# Side-chain swaps in a minibinder against a T9SS sorting domain protein

The starting design is a 79-residue minibinder that lays its first strands and a helix against the target, a T9SS type A sorting domain-containing protein from Ignavibacteria.

Target: MNQPYSGSSYCSDHLGVLTYLKDGVLDVDAESSVYPDEFKLFQNYPNPFNPETMIEYTVPSIVSNITAFVQLKVYDSLGNEIATLVNEDKSAGNYEVRFDGTSLPSGIYFYKLIAGNYSETKKMMLIK

Starting binder: GSMVFTGNDGDNPLELTITFDEDDDYEASFEITYNGKTYTATAELEDDDDDDDETESKIYNKAIKKAREKVKAIIAENQ

Predicted structure:
Amino acid sequence: MNQPYSGSSYCSDHLGVLTYLKDGVLDVDAESSVYPDEFKLFQNYPNPFNPETMIEYTVPSIVSNITAFVQLKVYDSLGNEIATLVNEDKSAGNYEVRFDGTSLPSGIYFYKLIAGNYSETKKMMLIK
Amino acid sequence: GSMVFTGNDGDNPLELTITFDEDDDYEASFEITYNGKTYTATAELEDDDDDDDETESKIYNKAIKKAREKVKAIIAENQ
């Protein structure tokens, strides 16, 4: 098939990847030139994972050229901090970070996005 | 506690601090320093009772949206 998406106006300006399933565009670069307006921590993918997973988060824009100090930390099921994946000033944007569980036992882990008093925690499962 | 954003609007230094009062209807206080001058404001964050599934992160993000409006207004008034 040369163009399986003929006439579906949802996909008028893109390549036909998964990001066009609804609006047919990549998030921040195709349909909207705006930066994220919220902190958001996404569920890791894959989950469960073996031995690597990707963690996505967003940093909001207040106005141009403003940053927030952001941390992304990983904890084991006992609450011990086992990794710091992000620990720096971040401008507004969408970010992805790889987490490698190769040296860790199978189990439940928590990852936490922190910016000042803002925090959000999610759970991930390592199955080797 | 508080959240802090720092940077510049052009050559004008900008800092935003958002402080929360967990005892008072989810009210947020904003302290904005723009080019050496300090502004203060407050905003009441809406309850999440029409949104049964949300938590603290929603409240913080509402405060950020309100703070953005205040910062933009301050910048516009100084143009």

Binder F5 sits among the target's hydrophobic F39, I62, I66 and A68, while the binder's helix runs from target Y118 past F39 and D37 to V63. All structures and outcomes here are computed, not measured. Each mutant is compared with the baseline, the best design so far.

## Mutant 1

Q: Binder I64, in the helix, rests on target F39 and P60. What does I to V at position 64 do?

A: It ranks higher and becomes the baseline. V64 keeps only the P60 contact, while binder M3 gains target F39 and binder K65 packs against target D37. A smaller hydrophobic side chain may let its neighbours settle closer.

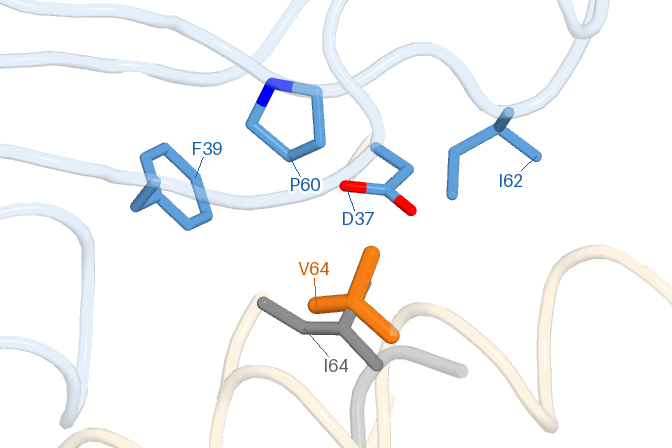
I to V at position 64 near target D37, F39, P60 and I62, with the old side chain gray, the new one orange and target residues blue. These views use one predicted model apiece and draw its polar contacts as dashes; the description keeps to bonds found in a majority of the models.

## Mutant 2

Q: The binder's helical S57 lies against target Y118. How does S to P at position 57 fare?

A: The ranking barely moves, and the baseline stays. P57 still meets Y118, though binder S2 loses its backbone hydrogen bond to target N117. Proline often disrupts helices, but may fit here near the helix's start.

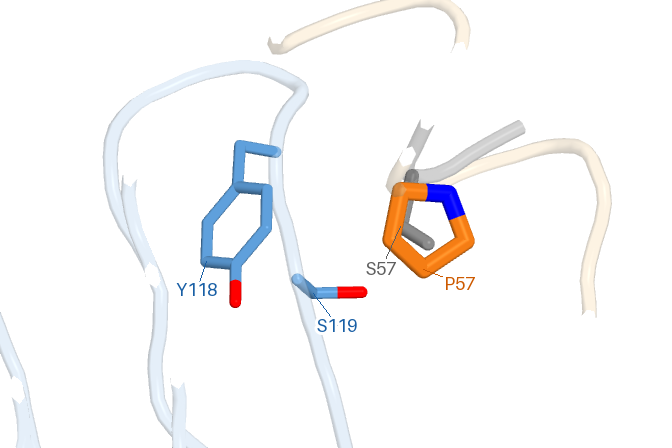
S to P at position 57, beside target Y118 and S119.

## Mutant 3

Q: Binder F5, on the first strand, contacts target F39, I62, I66 and A68. What follows from F to L at position 5?

A: The swap is predicted to weaken binding greatly and is dropped. No reliable pose emerges. Leucine is hydrophobic too, but probably cannot fill the space as the broad ring does.

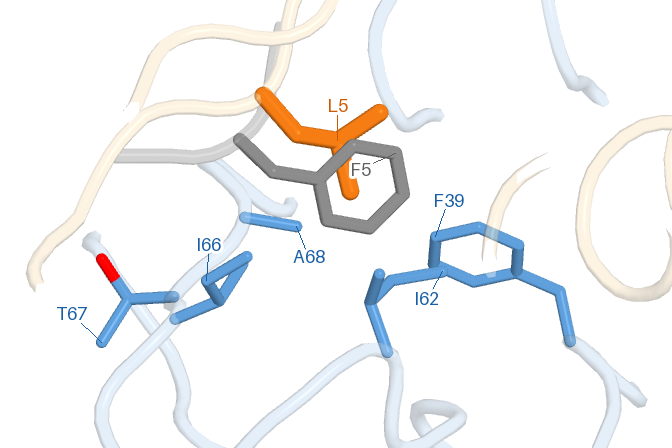
F to L at position 5, with target F39, I62, I66, T67 and A68.

## Mutant 4

Q: Binder D50 sits in a loop with no consistent target contact. Does D to E at position 50 matter?

A: It is predicted to be harmless, and the baseline is unchanged. E50 keeps the charge and likewise stays clear of the target.

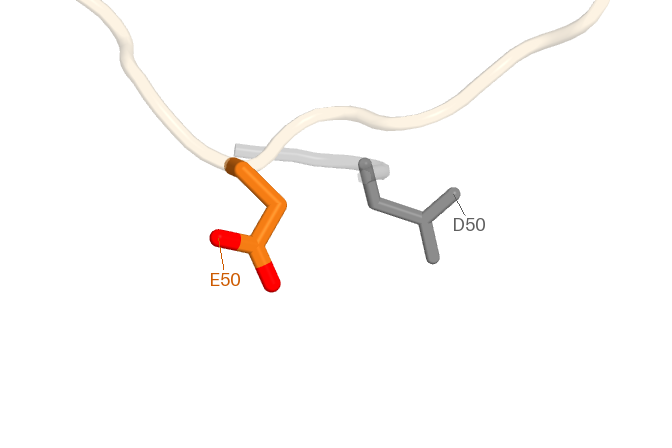
D to E at position 50, with the old binder overlaid on the new pose and no target residue close enough to draw.

## Mutant 5

Q: From the helix, binder R68 hydrogen-bonds to the backbone of target D37 and S61 and leans on D37 and I62. What about R to W at position 68?

A: This mutant ranks far lower and is set aside. W68 touches target S61, I62 and I66 without those hydrogen bonds. Binder F5 and L16 lose target I62, and binder I75 loses target V63, suggesting that the bulky ring also displaces neighbours.

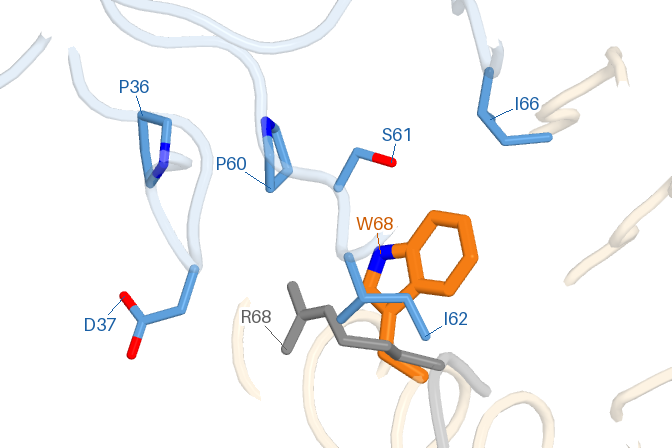
R to W at position 68, among target P36, D37, P60, S61, I62 and I66.

## Mutant 6

Q: Binder Y60, in the helix, packs against target N117 and Y118. What comes of Y to R at position 60?

A: The swap is predicted to improve binding and joins the baseline. R60 keeps both contacts and hydrogen-bonds to the backbone and side chain of N117, a likely source of the gain. Binder F5 also reaches target P60, while binder M3 loses target F39 and binder S2 loses a hydrogen bond to N117.

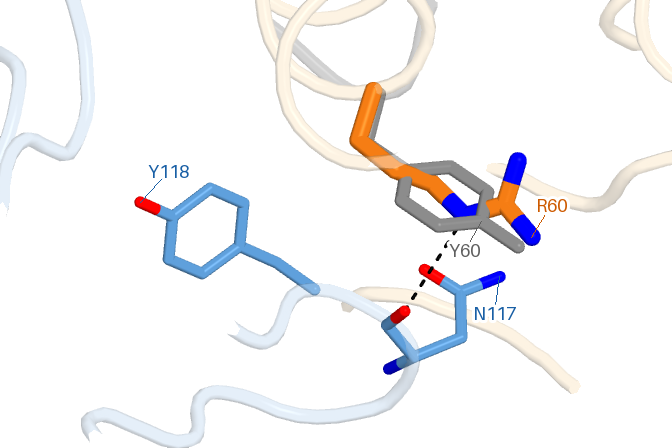
Y to R at position 60, beside target N117 and Y118.

## Mutant 7

Q: Binder R68 bonds to the backbone of target D37 and S61. How does R to M at position 68 compare?

A: It underperforms badly in silico, so arginine stays. M68 packs against target D37, S61 and I62 but makes no hydrogen bonds. Tryptophan lacks them too, so packing alone seems insufficient here.

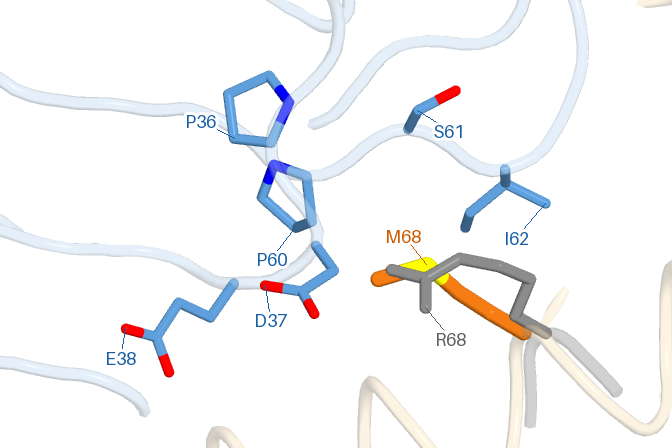
R to M at position 68, among target P36, D37, E38, P60, S61 and I62.

## Mutant 8

Q: Binder F5 now touches target F39, P60, I62, I66 and A68. What does F to Y at position 5 bring?

A: Binding is predicted to weaken sharply, and the swap is discarded. Y5 keeps all but P60; binder M3 gains target N117, and binder S2 loses its backbone bond to that residue. The added hydroxyl probably suits this snug, nonpolar site poorly.

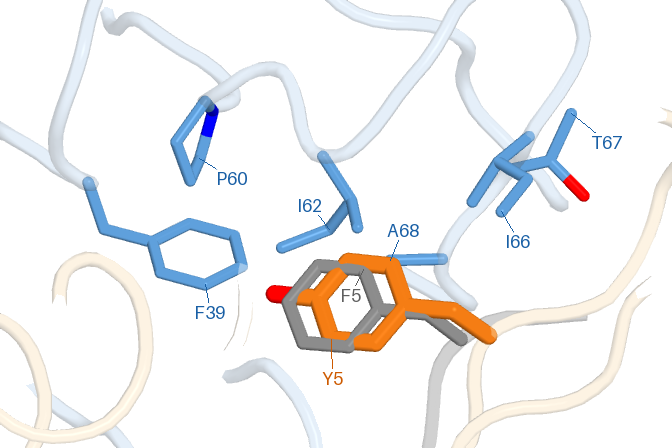
F to Y at position 5, with target F39, P60, I62, I66, T67 and A68.

## Mutant 9

Q: Binder V64 rests on target P60. What happens with V to R at position 64?

A: The mutant ranks far lower and is not kept. The model finds no dependable pose, plausibly because a long, charged side chain cannot fit this hydrophobic spot.

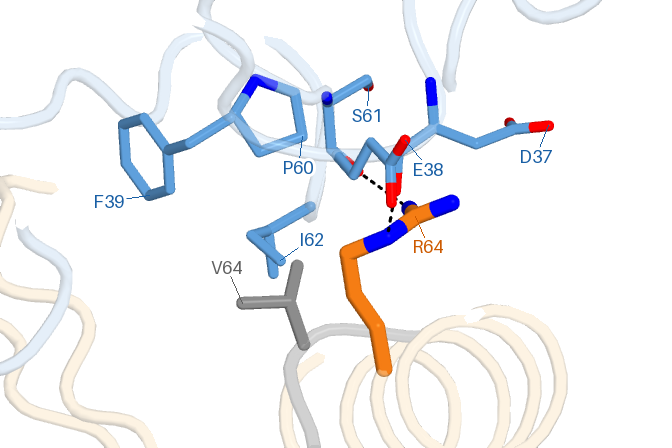
V to R at position 64, near target D37, E38, F39, P60, S61 and I62.

## Mutant 10

Q: Binder R60 hydrogen-bonds to target N117 and packs against N117 and Y118. How does R to M at position 60 turn out?

A: It is predicted to be very harmful, and R60 remains. M60 keeps the packing but loses the hydrogen bonds; binder M3 regains target F39, and binder F5 loses target P60. Arginine's edge over both methionine and tyrosine probably lies in its polar tip.

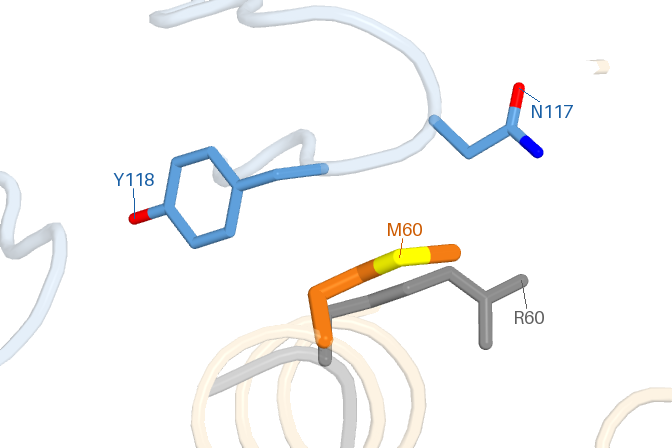
R to M at position 60, beside target N117 and Y118.

## Mutant 11

Q: Binder V64 sits against the ring of target P60. What is the effect of V to S at position 64?

A: The swap is predicted to impair binding severely and is dropped. The pose becomes uncertain. Smallness alone is apparently not enough: isoleucine and valine offer hydrophobic surface that serine lacks.

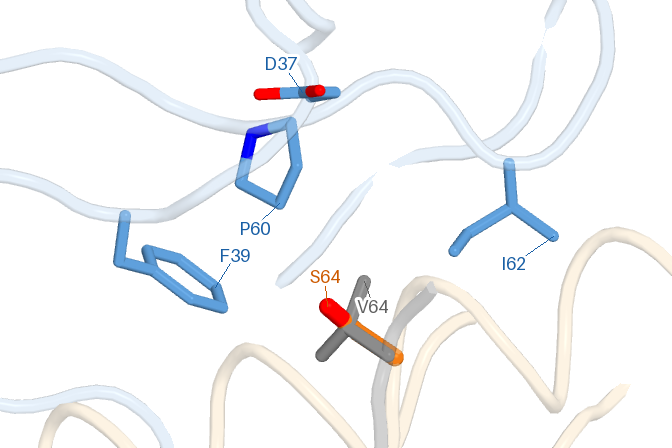
V to S at position 64, near target D37, F39, P60 and I62.

## Mutant 12

Q: Binder S2, in the N-terminal loop, shares a backbone hydrogen bond with target N117. What does S to P at position 2 do?

A: It outperforms the baseline in silico and replaces it. P2 only grazes target G116 and N117. Binder G1 now bonds backbone to backbone with N117, in place of its earlier bond, and binder M3 packs against target F39 and N117. Binder R60 loses its bond to the N117 side chain, and binder K65 its packing on target D37. Proline may stiffen the terminus in a useful shape.

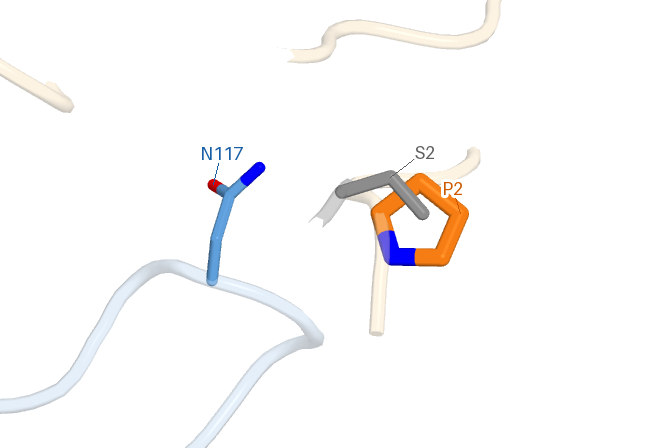
S to P at position 2, beside target N117.

## Mutant 13

Q: Binder L14, on the second strand, touches target I66. How does L to S at position 14 fare?

A: It ranks lower, so leucine stays. S14 makes no lasting target contact, and binder N8 and D9 lose hydrogen bonds to target N65 and S64, respectively. New packing by binder F5, P13 and V71 apparently cannot make up for these losses.

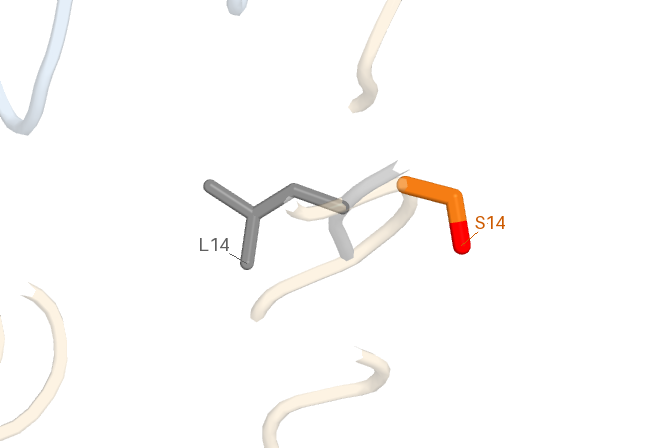
L to S at position 14, with the old binder overlaid on the new pose and no target residue close enough to draw.

## Mutant 14

Q: Binder S57 still lies against target Y118. What does S to P at position 57 do in the present baseline?

A: Again the ranking is about level, and the swap is not adopted. P57 now meets target E120 instead, suggesting that this position's contact with Y118 is dispensable.

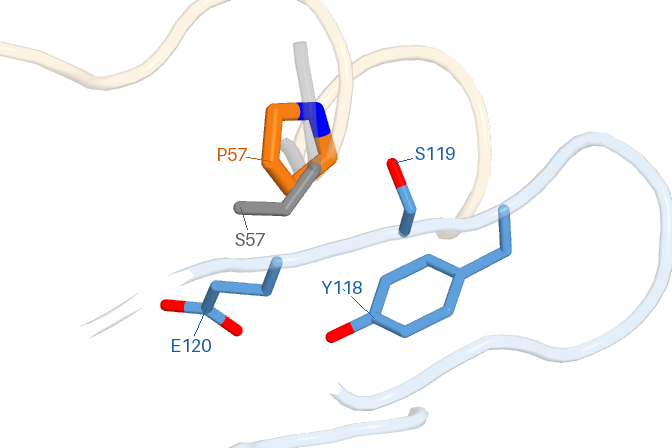
S to P at position 57, near target Y118, S119 and E120.

## Mutant 15

Q: Binder N8, in a loop, hydrogen-bonds to target N65 through both backbone and side chain. What follows from N to K at position 8?

A: Predicted binding is essentially unchanged, and the baseline holds. K8 keeps only the backbone bond, and binder D9 loses its bond to target S64. The lost bonds seem to contribute little.

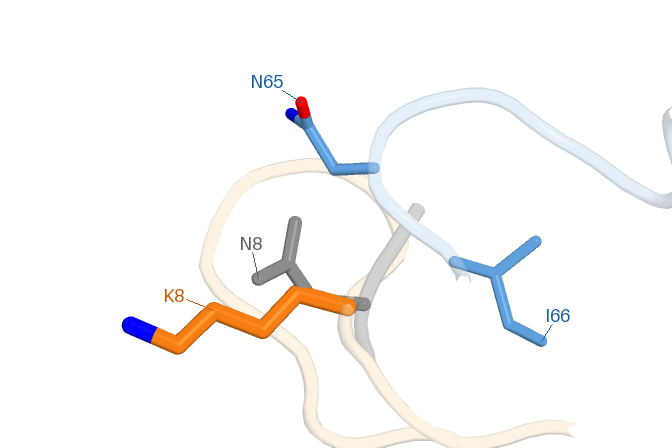
N to K at position 8, beside target N65 and I66.

## Mutant 16

Q: Binder E77, late in the helix, has no regular target contact. What about E to A at position 77?

A: The two rank about equally, so E77 stays. Alanine suits a helix and makes no steady target contact either.

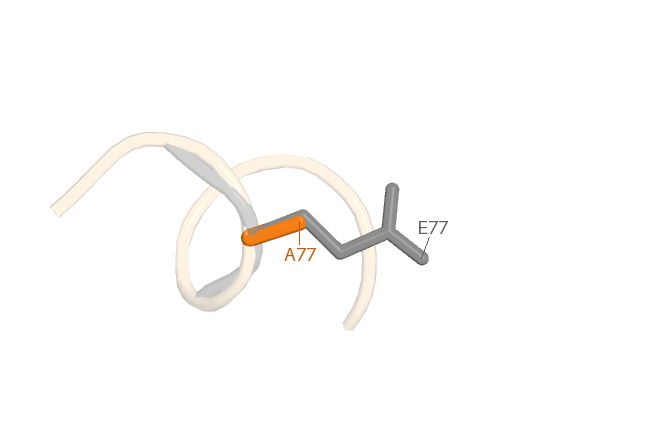
E to A at position 77, with no target residue close enough to draw.

## Mutant 17

Q: Binder E15, on the second strand, makes no stable target contact. How does E to S at position 15 compare?

A: The swap is predicted to be harmless and is not carried forward. S15 also stays off the interface, which likely explains the indifference.

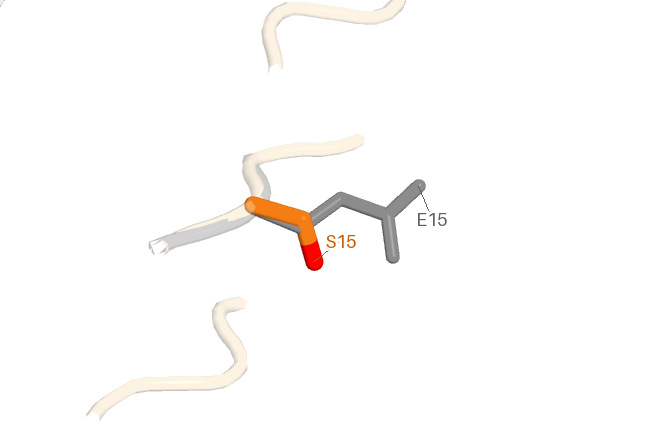
E to S at position 15, with no target residue close enough to draw.

## What this target wants

The best design carries I to V at position 64, Y to R at position 60 and S to P at position 2. It ranks far higher than the start, with a confidently predicted interface.

Final binder: GPMVFTGNDGDNPLELTITFDEDDDYEASFEITYNGKTYTATAELEDDDDDDDETESKIRNKAVKKAREKVKAIIAENQ

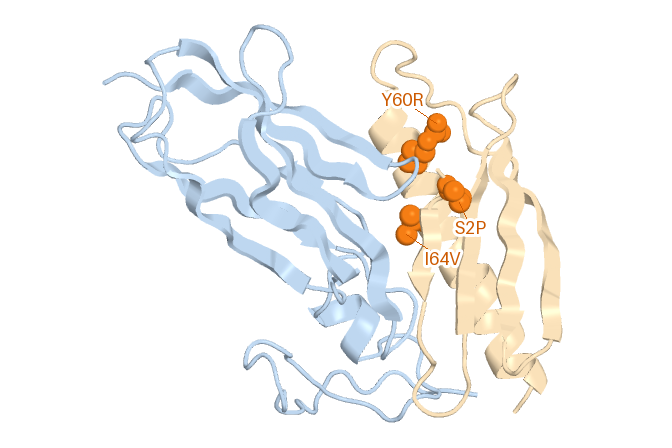
The final complex, with the target pale blue, the binder pale orange and side chains that differ from the start as orange spheres.

The predictions favor a hydrophobic centre: phenylalanine at binder position 5 among target F39, P60, I62, I66 and A68, valine at 64 against target F39 and P60, and leucine at 14 against target I66. Around it, they favor arginines that hydrogen-bond to the target's backbone, with binder R68 reaching D37 and S61 and binder R60 reaching N117. Proline is preferred to serine at binder position 2, while positions 8, 15, 50, 57 and 77 tolerate the swaps tried.

By the same predictions, avoid leucine or tyrosine at binder position 5, polar or charged side chains at 64, serine at 14, and hydrophobic replacements for either arginine, even when they preserve the packing.